User: A binder for PAI 1, the protease synthase and sporulation negative regulatory protein, faces a site that mixes hydrophobic patches with charged side chains and exposed backbone. How does it cover the first while satisfying the rest?

Target: MTLRPAQISDASSIAALSLEVWISTYLKRGVSPFFADYVLDTFTTSNTEKFIADPSEFVMVSQNDEGIDGYIRVSAGSKPPVNGCSDLQIATFYVQPRHHGKGIGSRLLDAAFGHCRATQADTVWLTTNAENASAIAFYLRKGFEHVGETHFRIGTESYLNNVYSYRLN

Starting minibinder: SAAYNFLLDAPLDNSPERRKAMAEFFLELYRRYLRQGAGSADGRRRLRLLKSLFDYYAEVNPELQAQMAALL

A model of the two together, with the target as the first chain:
């Protein structure tokens, strides 16, 4: 396992990993045409190239012998959905499901904290689905605080998300 | 919006039902993307990646493997 900054050439692999992780999080029933179209339109090579190249984005990948098995994306200038948070957001934080439990997430998060501290921001925030018990347990163990709630909307569906904030000190 | 949900160290759901659902989803994505742009280099790369994801989840499902093979 090697942590390194993302490169434009990683975009296809990051997009594919994002499809797997996102679907594994939200797939509770069958496949609707709208849901399939949404993920195909969202997790594209082009969209991924754009955020890798954006100077307001910090993207770190975890690499094994076969490829990328996780990544974390920190976005600057991201308006928080609740008061008291900075404009630094962990926008995406994905570990390939088959590689869970190997410490990949903890190492990616530590790299993100290092980046955030260098900006001298006071906090970094994230959202996660309120039903994602393992992610919630992880963030609380890492010292994140539950600071509010918001909704993630996709088409006619609305998903309750918790808002967590981490004090960088 | 940049407020996407994310996963970290979540346990892999190994149930046969969950694996089948994941395989079915990647098969459907493969079908849709096949119609959209298999003729470009990017399109062919996306199809290879989708098939790789499908193969992992469908490893022990001959019916789904046959459905994928019919598309190849």
């Amino acid at each position: 396992m090697t942590l390194r900054p993302a490169q434009i050439s990683d975009a296809s692999s990051i997009a594919a990993l994002s499809l797997e992780v996102w679907i594994s999080t939200y797939l509770k029933r069958g496949v609707s045409p709208f849901f399939a179209d949404y993920v195909l339109d969202t997790f594209t090579t082009s969209n991924t190239e754009k955020f890798i190249a954006d100077p307001s984005e910090f993207v770190m990948v975890s690499q094994n012998d076969e490829g990328i098995d996780g990544y974390i994306r920190v976005s600057a200038g991201s308006k928080p959905p609740v008061n008291g948070c900075s404009d630094l957001q962990i926008a995406t934080f994905y570990v390939q499901p088959r590689h869970h439990g190997k410490g990949i997430g903890s190492r990616l998060l530590d790299a993100a904290f290092g980046h955030c501290r260098a900006t001298q921001a006071d906090t970094v925030w994230l959202t996660t689905n309120a039903e994602n018990a393992s992610a919630i347990a992880f963030y609380l163990r890492k010292g994140f605080e539950h600071v509010g709630e918001t909704h993630f909307r996709i088409g006619t569906e609305s998903y309750l998300n918790n808002v967590y904030s981490y004090r960088l000190n | 919006s940049a407020a996407y949900n994310f996963l970290l160290d979540a346990p892999l759901d190994n149930s046969p039902e969950r694996r089948k659902a994941m395989a079915e989803f990647f098969l459907e994505l493969y079908r849709r993307y096949l119609r959209q742009g298999a003729g470009s280099a990017d399109g062919r790369r996306r199809l290879r990646l989708l098939k790789s994801l499908f193969d992992y989840y469908a490893e022990v499902n001959p019916e789904l493997q046959a459905q994928m093979a019919a598309l190849l």

Reply: It meets the site with an N-terminal loop and two helices, and each variant is compared with the running best. Every structure and binding effect here is computed rather than measured.

User: Could L7N+L12Y cost the binder some of its grip?

Reply: No, the predicted grip tightens greatly, making this the running best. Binder Leu7 lies against target Val21 and Thr25, whereas Asn7 hydrogen-bonds through its backbone to target Ser134. The larger Tyr12 keeps target Pro97 and also reaches Arg98. The pose shifts too, and neither substitution can be credited alone.

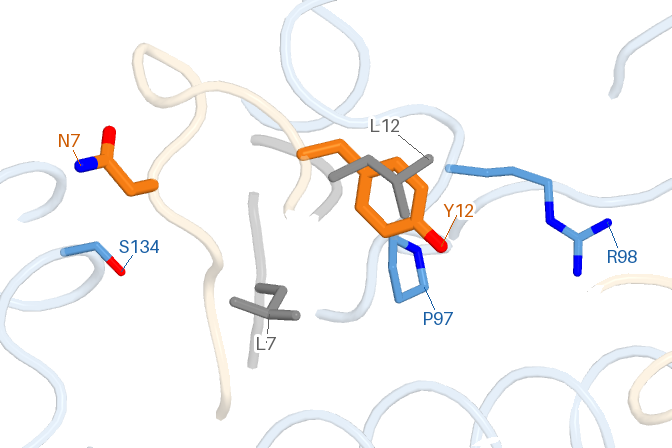
L7N+L12Y near target Pro97, Arg98 and Ser134, with the old binder overlaid on the new pose, old side chains gray, new ones orange and target residues blue. In every panel, a dashed line is a polar contact in that particular model; only those that persist from model to model count as bonds in the text.

User: Is R32Y+Y56R deleterious to binding?

Reply: Yes, severely so in the prediction. The pair removes binder Arg32, which forms a salt bridge with target Asp37, and replaces the tyrosine beside target Arg98 with a like charge. Either could hurt, but there is no reliable pose to inspect.

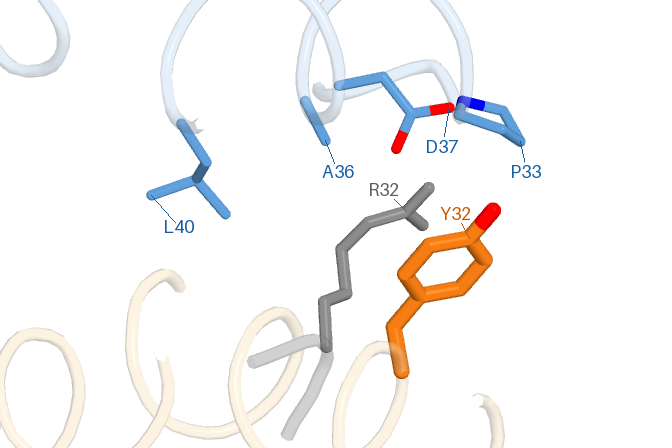
R32Y with target Pro33, Ala36, Asp37 and Leu40.

User: Is binding lost with A3K+R32V?

Reply: Yes, predicted binding declines sharply, again without a trustworthy pose. Binder Ala3 touches target Ile90 and pairs backbones with Thr127, where lysine may be too bulky. Valine cannot keep the salt bridge to target Asp37.

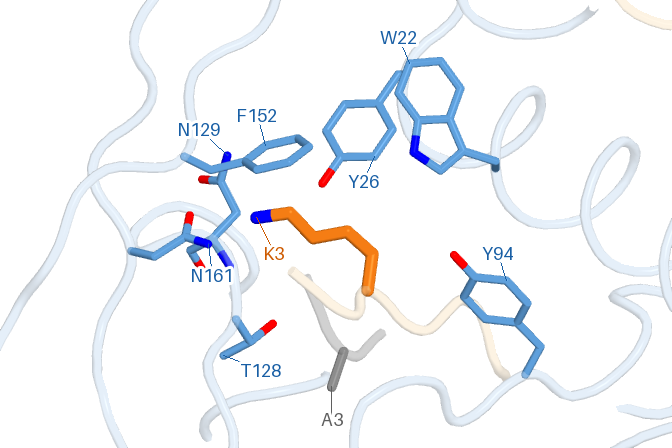
A3K with target Trp22, Tyr26, Tyr94 and Phe152.

User: Could F6N loosen the grip?

Reply: Yes, the modelled grip loosens. Binder Phe6 rests against target Val21, Val95 and His100, while Asn6 instead makes backbone hydrogen bonds with target Phe93 and Val95. These apparently do not repay the loss of the ring's nonpolar surface.

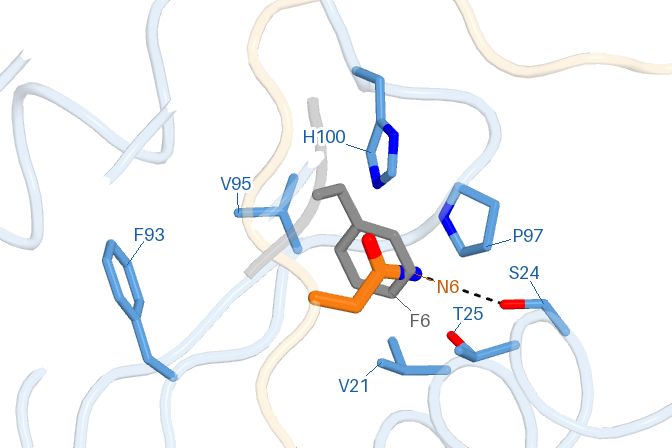
F6N with target Val21, Phe93, Val95 and His100.

User: Is R46V deleterious?

Reply: Yes, it is predicted to be. Binder Arg46 hydrogen-bonds to the backbone of target Leu40 and Phe43, whereas valine makes no lasting contact. The pose shifts, and binder Asp42 lets go of target Thr45. Arginine's reach and hydrogen-bond donors probably both matter.

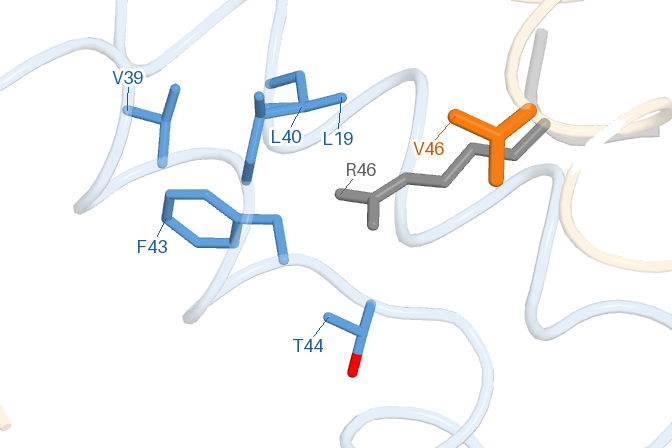
R46V with target Leu40, Phe43 and Thr44.

User: Is binding lost with L8P?

Reply: No, predicted binding is gained, and this becomes the running best. Binder Pro8 keeps leucine's contacts with target Gly105 and Phe138, adds Phe93 and Val95, and forms a backbone hydrogen bond with Gly101. Proline restricts the backbone, which may hold the loop in a shape that suits this hydrophobic patch.

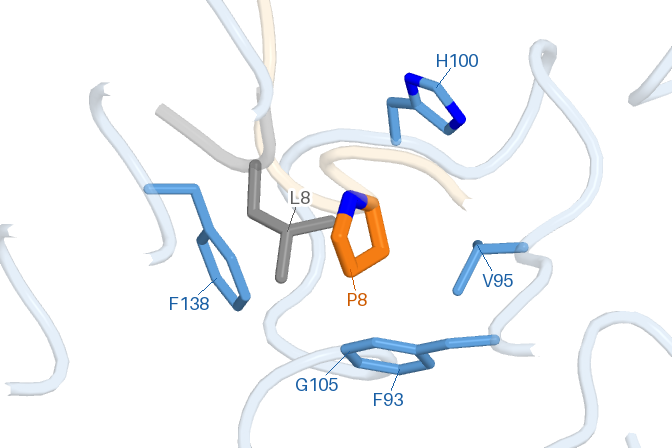
L8P with target Phe93, Val95, Gly105 and Phe138, the old binder overlaid on the new pose.

User: Could Y12I cost some grip?

Reply: No, the computed grip stays about as before, and Tyr12 is retained. Both side chains touch target Pro97, but isoleucine trades Arg98 for His100, suggesting that an aromatic ring is optional here.

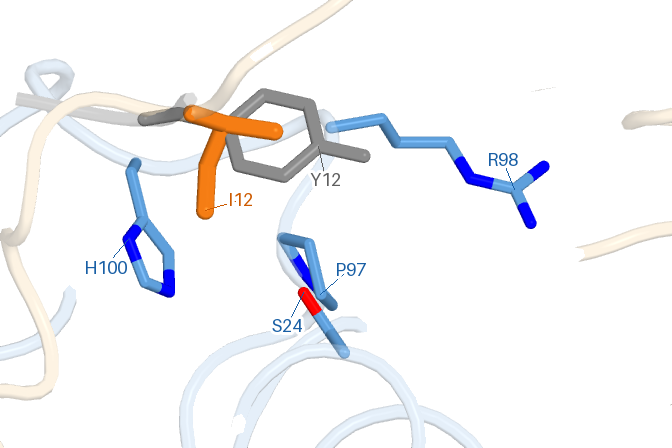
Y12I with target Pro97, Arg98 and His100.

User: Is L49I deleterious?

Reply: Yes, predicted binding weakens. Binder Leu49 spans target Ser12 and Ala16, while isoleucine, branching nearer the backbone, touches only Ala16. Binder Arg46 also loses target Leu40, so the cost may reflect how the whole helix sits in this variant.

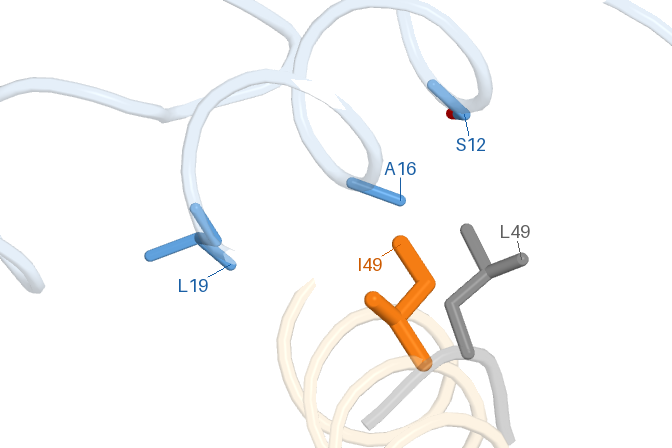
L49I with target Ser12, Ala16 and Leu19.

User: Is binding lost with F6N+R45S?

Reply: Yes, modelled binding declines. Binder position 6 exchanges packing against target Val21 and Thr25 for hydrogen bonds to Asn132 and Tyr139. Binder position 45 only grazes target Ser12 with either side chain. The earlier result for F6N alone makes it the likelier cause.

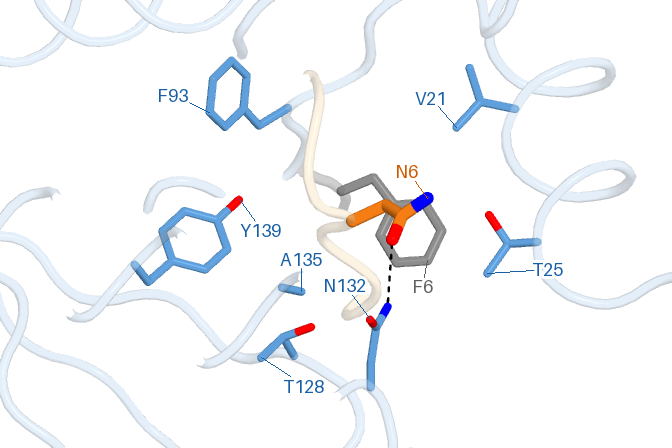
F6N with target Val21, Thr25, Asn132 and Tyr139.

User: Could D9P+R32L weaken the grip?

Reply: Yes, the predicted grip loosens drastically, leaving no dependable pose. Binder Asp9 lies against target Phe138, and proline might distort the loop there. Leucine forfeits the salt bridge to target Asp37. Losing binder Arg32 is a recurring suspect, although these paired substitutions do not isolate it.

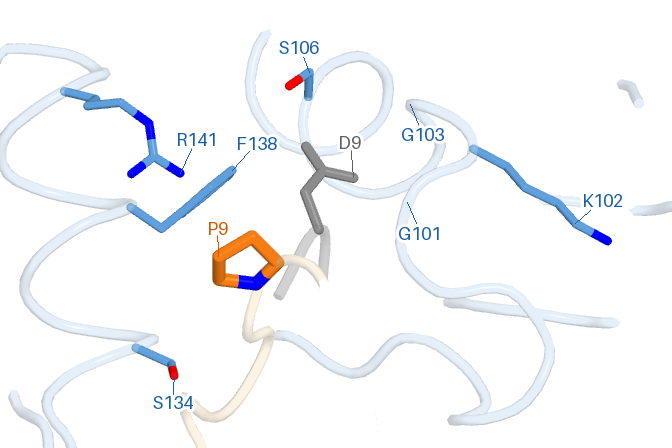
D9P with target Gly101, Phe138 and Arg141.

User: Is F6N+Y56F deleterious?

Reply: Yes, strongly so in the prediction. Binder Asn6 still touches target Thr25 and hydrogen-bonds to it, but loses Val21 and the backbone bond to Phe93. Binder Phe56 meets target Arg98 just as tyrosine does. The contacts do not explain why the drop is so large.

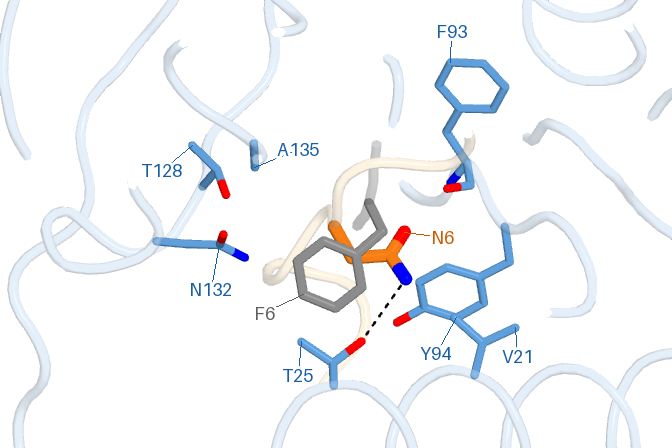
F6N with target Val21, Thr25 and Phe93.

User: Is binding lost with D9E+A21E?

Reply: Yes, computed binding declines. Binder Glu9 preserves the contact with target Phe138, but Glu21 gives up alanine's contact with target Leu27 and only brushes Lys28. A charge may suit that nonpolar spot poorly, though the substitutions cannot be separated.

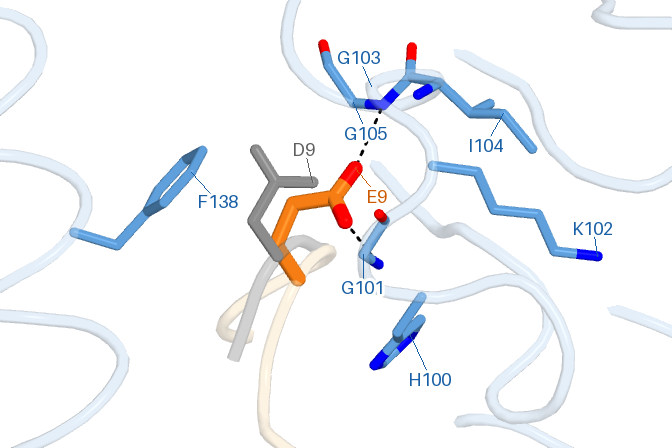
D9E with target Gly101, Lys102 and Phe138.

User: Could F25A+L49I cost the binder some grip?

Reply: No, the predicted grip tightens, and both enter the running best. Binder Phe25 covers target Ile23, Leu27, Val31, Phe35 and Ala36, a patch that alanine hardly reaches. Binder Leu29 picks up target Ile23, and Ile49 now touches both target Ser12 and Ala16. Since L49I alone is unfavorable, F25A seems to help, by itself or in combination, perhaps by letting the helices settle differently.

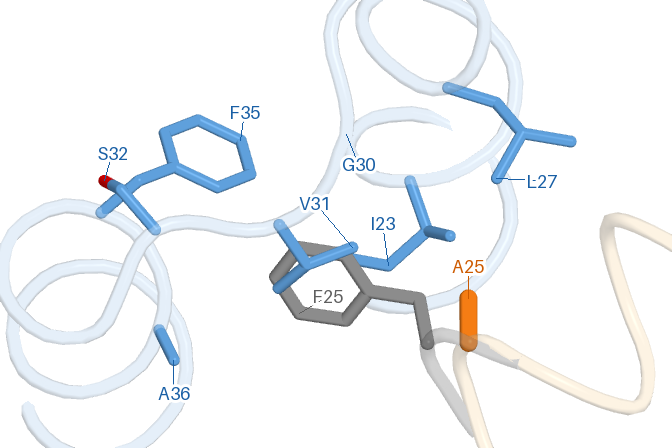
F25A with target Ile23, Leu27, Val31 and Phe35.

User: Is Y12D+F26M deleterious?

Reply: Yes, it is modelled as deleterious. Binder Asp12 keeps target Pro97 but loses Arg98 despite their opposite charges, while Met26 preserves phenylalanine's contact with target Ile23. Reduced coverage by the short aspartate is a plausible cause, but methionine may contribute.

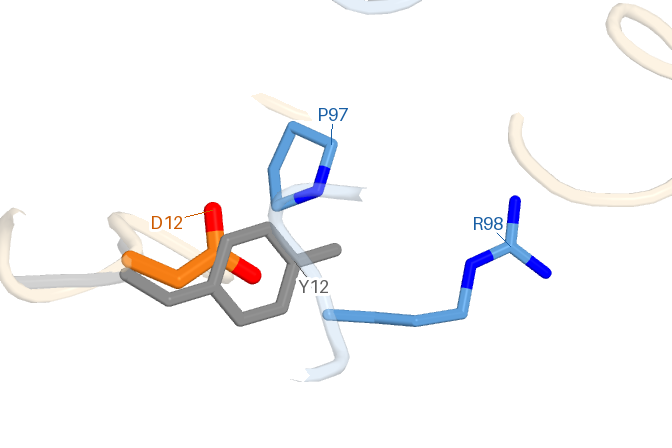
Y12D with target Pro97 and Arg98.

User: Is binding lost with N5L+R45S?

Reply: No, predicted binding is roughly preserved, and the running best is unchanged. Binder Leu5 replaces asparagine's hydrogen bonds to the backbone of target Ile90 and Phe93 with nonpolar contacts, possibly an even trade, and keeps the backbone bonds to target Thr127 and Thr128. Binder Ser45, like arginine, hydrogen-bonds to target Thr45.

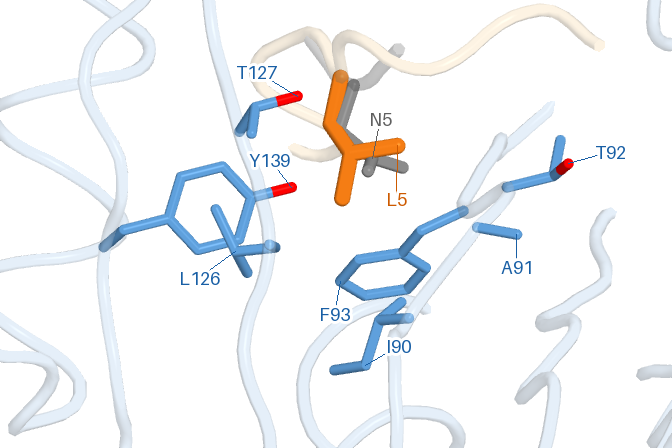
N5L with target Ile90, Phe93, Thr127 and Tyr139.

User: Could Y33A+R45S loosen the grip?

Reply: No, the computed grip tightens, and both are carried forward. Binder Ala33 gives up tyrosine's hydrogen bond to target Asp37 and most of its contact with Leu40, while Ser45 keeps the hydrogen bond to target Thr45. These contacts do not explain the gain, and neither substitution is seen alone.

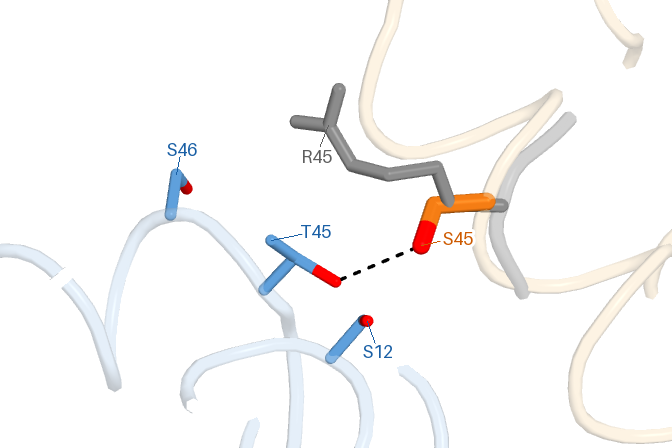
R45S with target Ser12, Thr45 and Ser46.

User: Which design ranks highest overall?

Reply: The one carrying L7N+L8P+L12Y+F25A+Y33A+R45S+L49I, which is predicted to bind far better than the start.

Its sequence: SAAYNFNPDAPYDNSPERRKAMAEAFLELYRRALRQGAGSADGRSRLRILKSLFDYYAEVNPELQAQMAALL

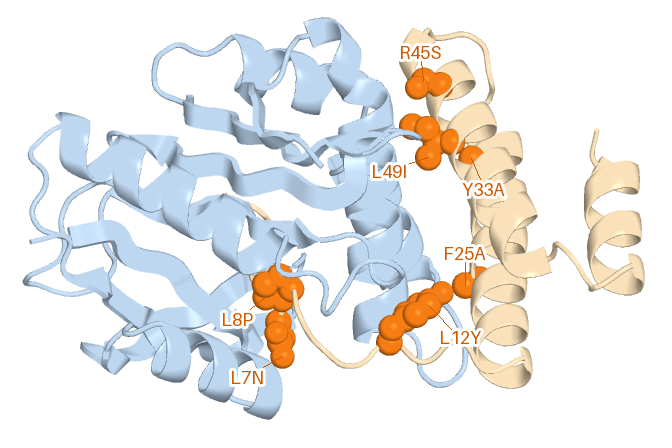
The whole final complex, with the target pale blue, the binder pale orange and side chains that differ from the start as orange spheres.

User: What does this target want from a binder?

Reply: In the binder's loop, the predictions favor backbone hydrogen bonds combined with hydrophobic packing: aromatic Phe6 against target Val21 and Thr25, and Pro8 against target Phe93, Val95 and Phe138. Binder Asn7 sits by target Ser134, position 5 appears to accept asparagine or leucine, and position 12 takes tyrosine or isoleucine over target Pro97.

On the helices, they favor keeping long, positive side chains at Arg32, opposite target Asp37, and Arg46, reaching the backbone of target Leu40. The best design also retains Tyr56 against target Arg98. It has small residues at binder positions 25, 33 and 45, and Ile49 is favored only alongside Ala25, so more bulk need not mean better predicted binding.

The predictions argue against asparagine at binder position 6 and valine at 46. Less certainly, because the evidence comes from pairs, they also discourage replacing Arg32 or placing acidic side chains at binder positions 12 and 21.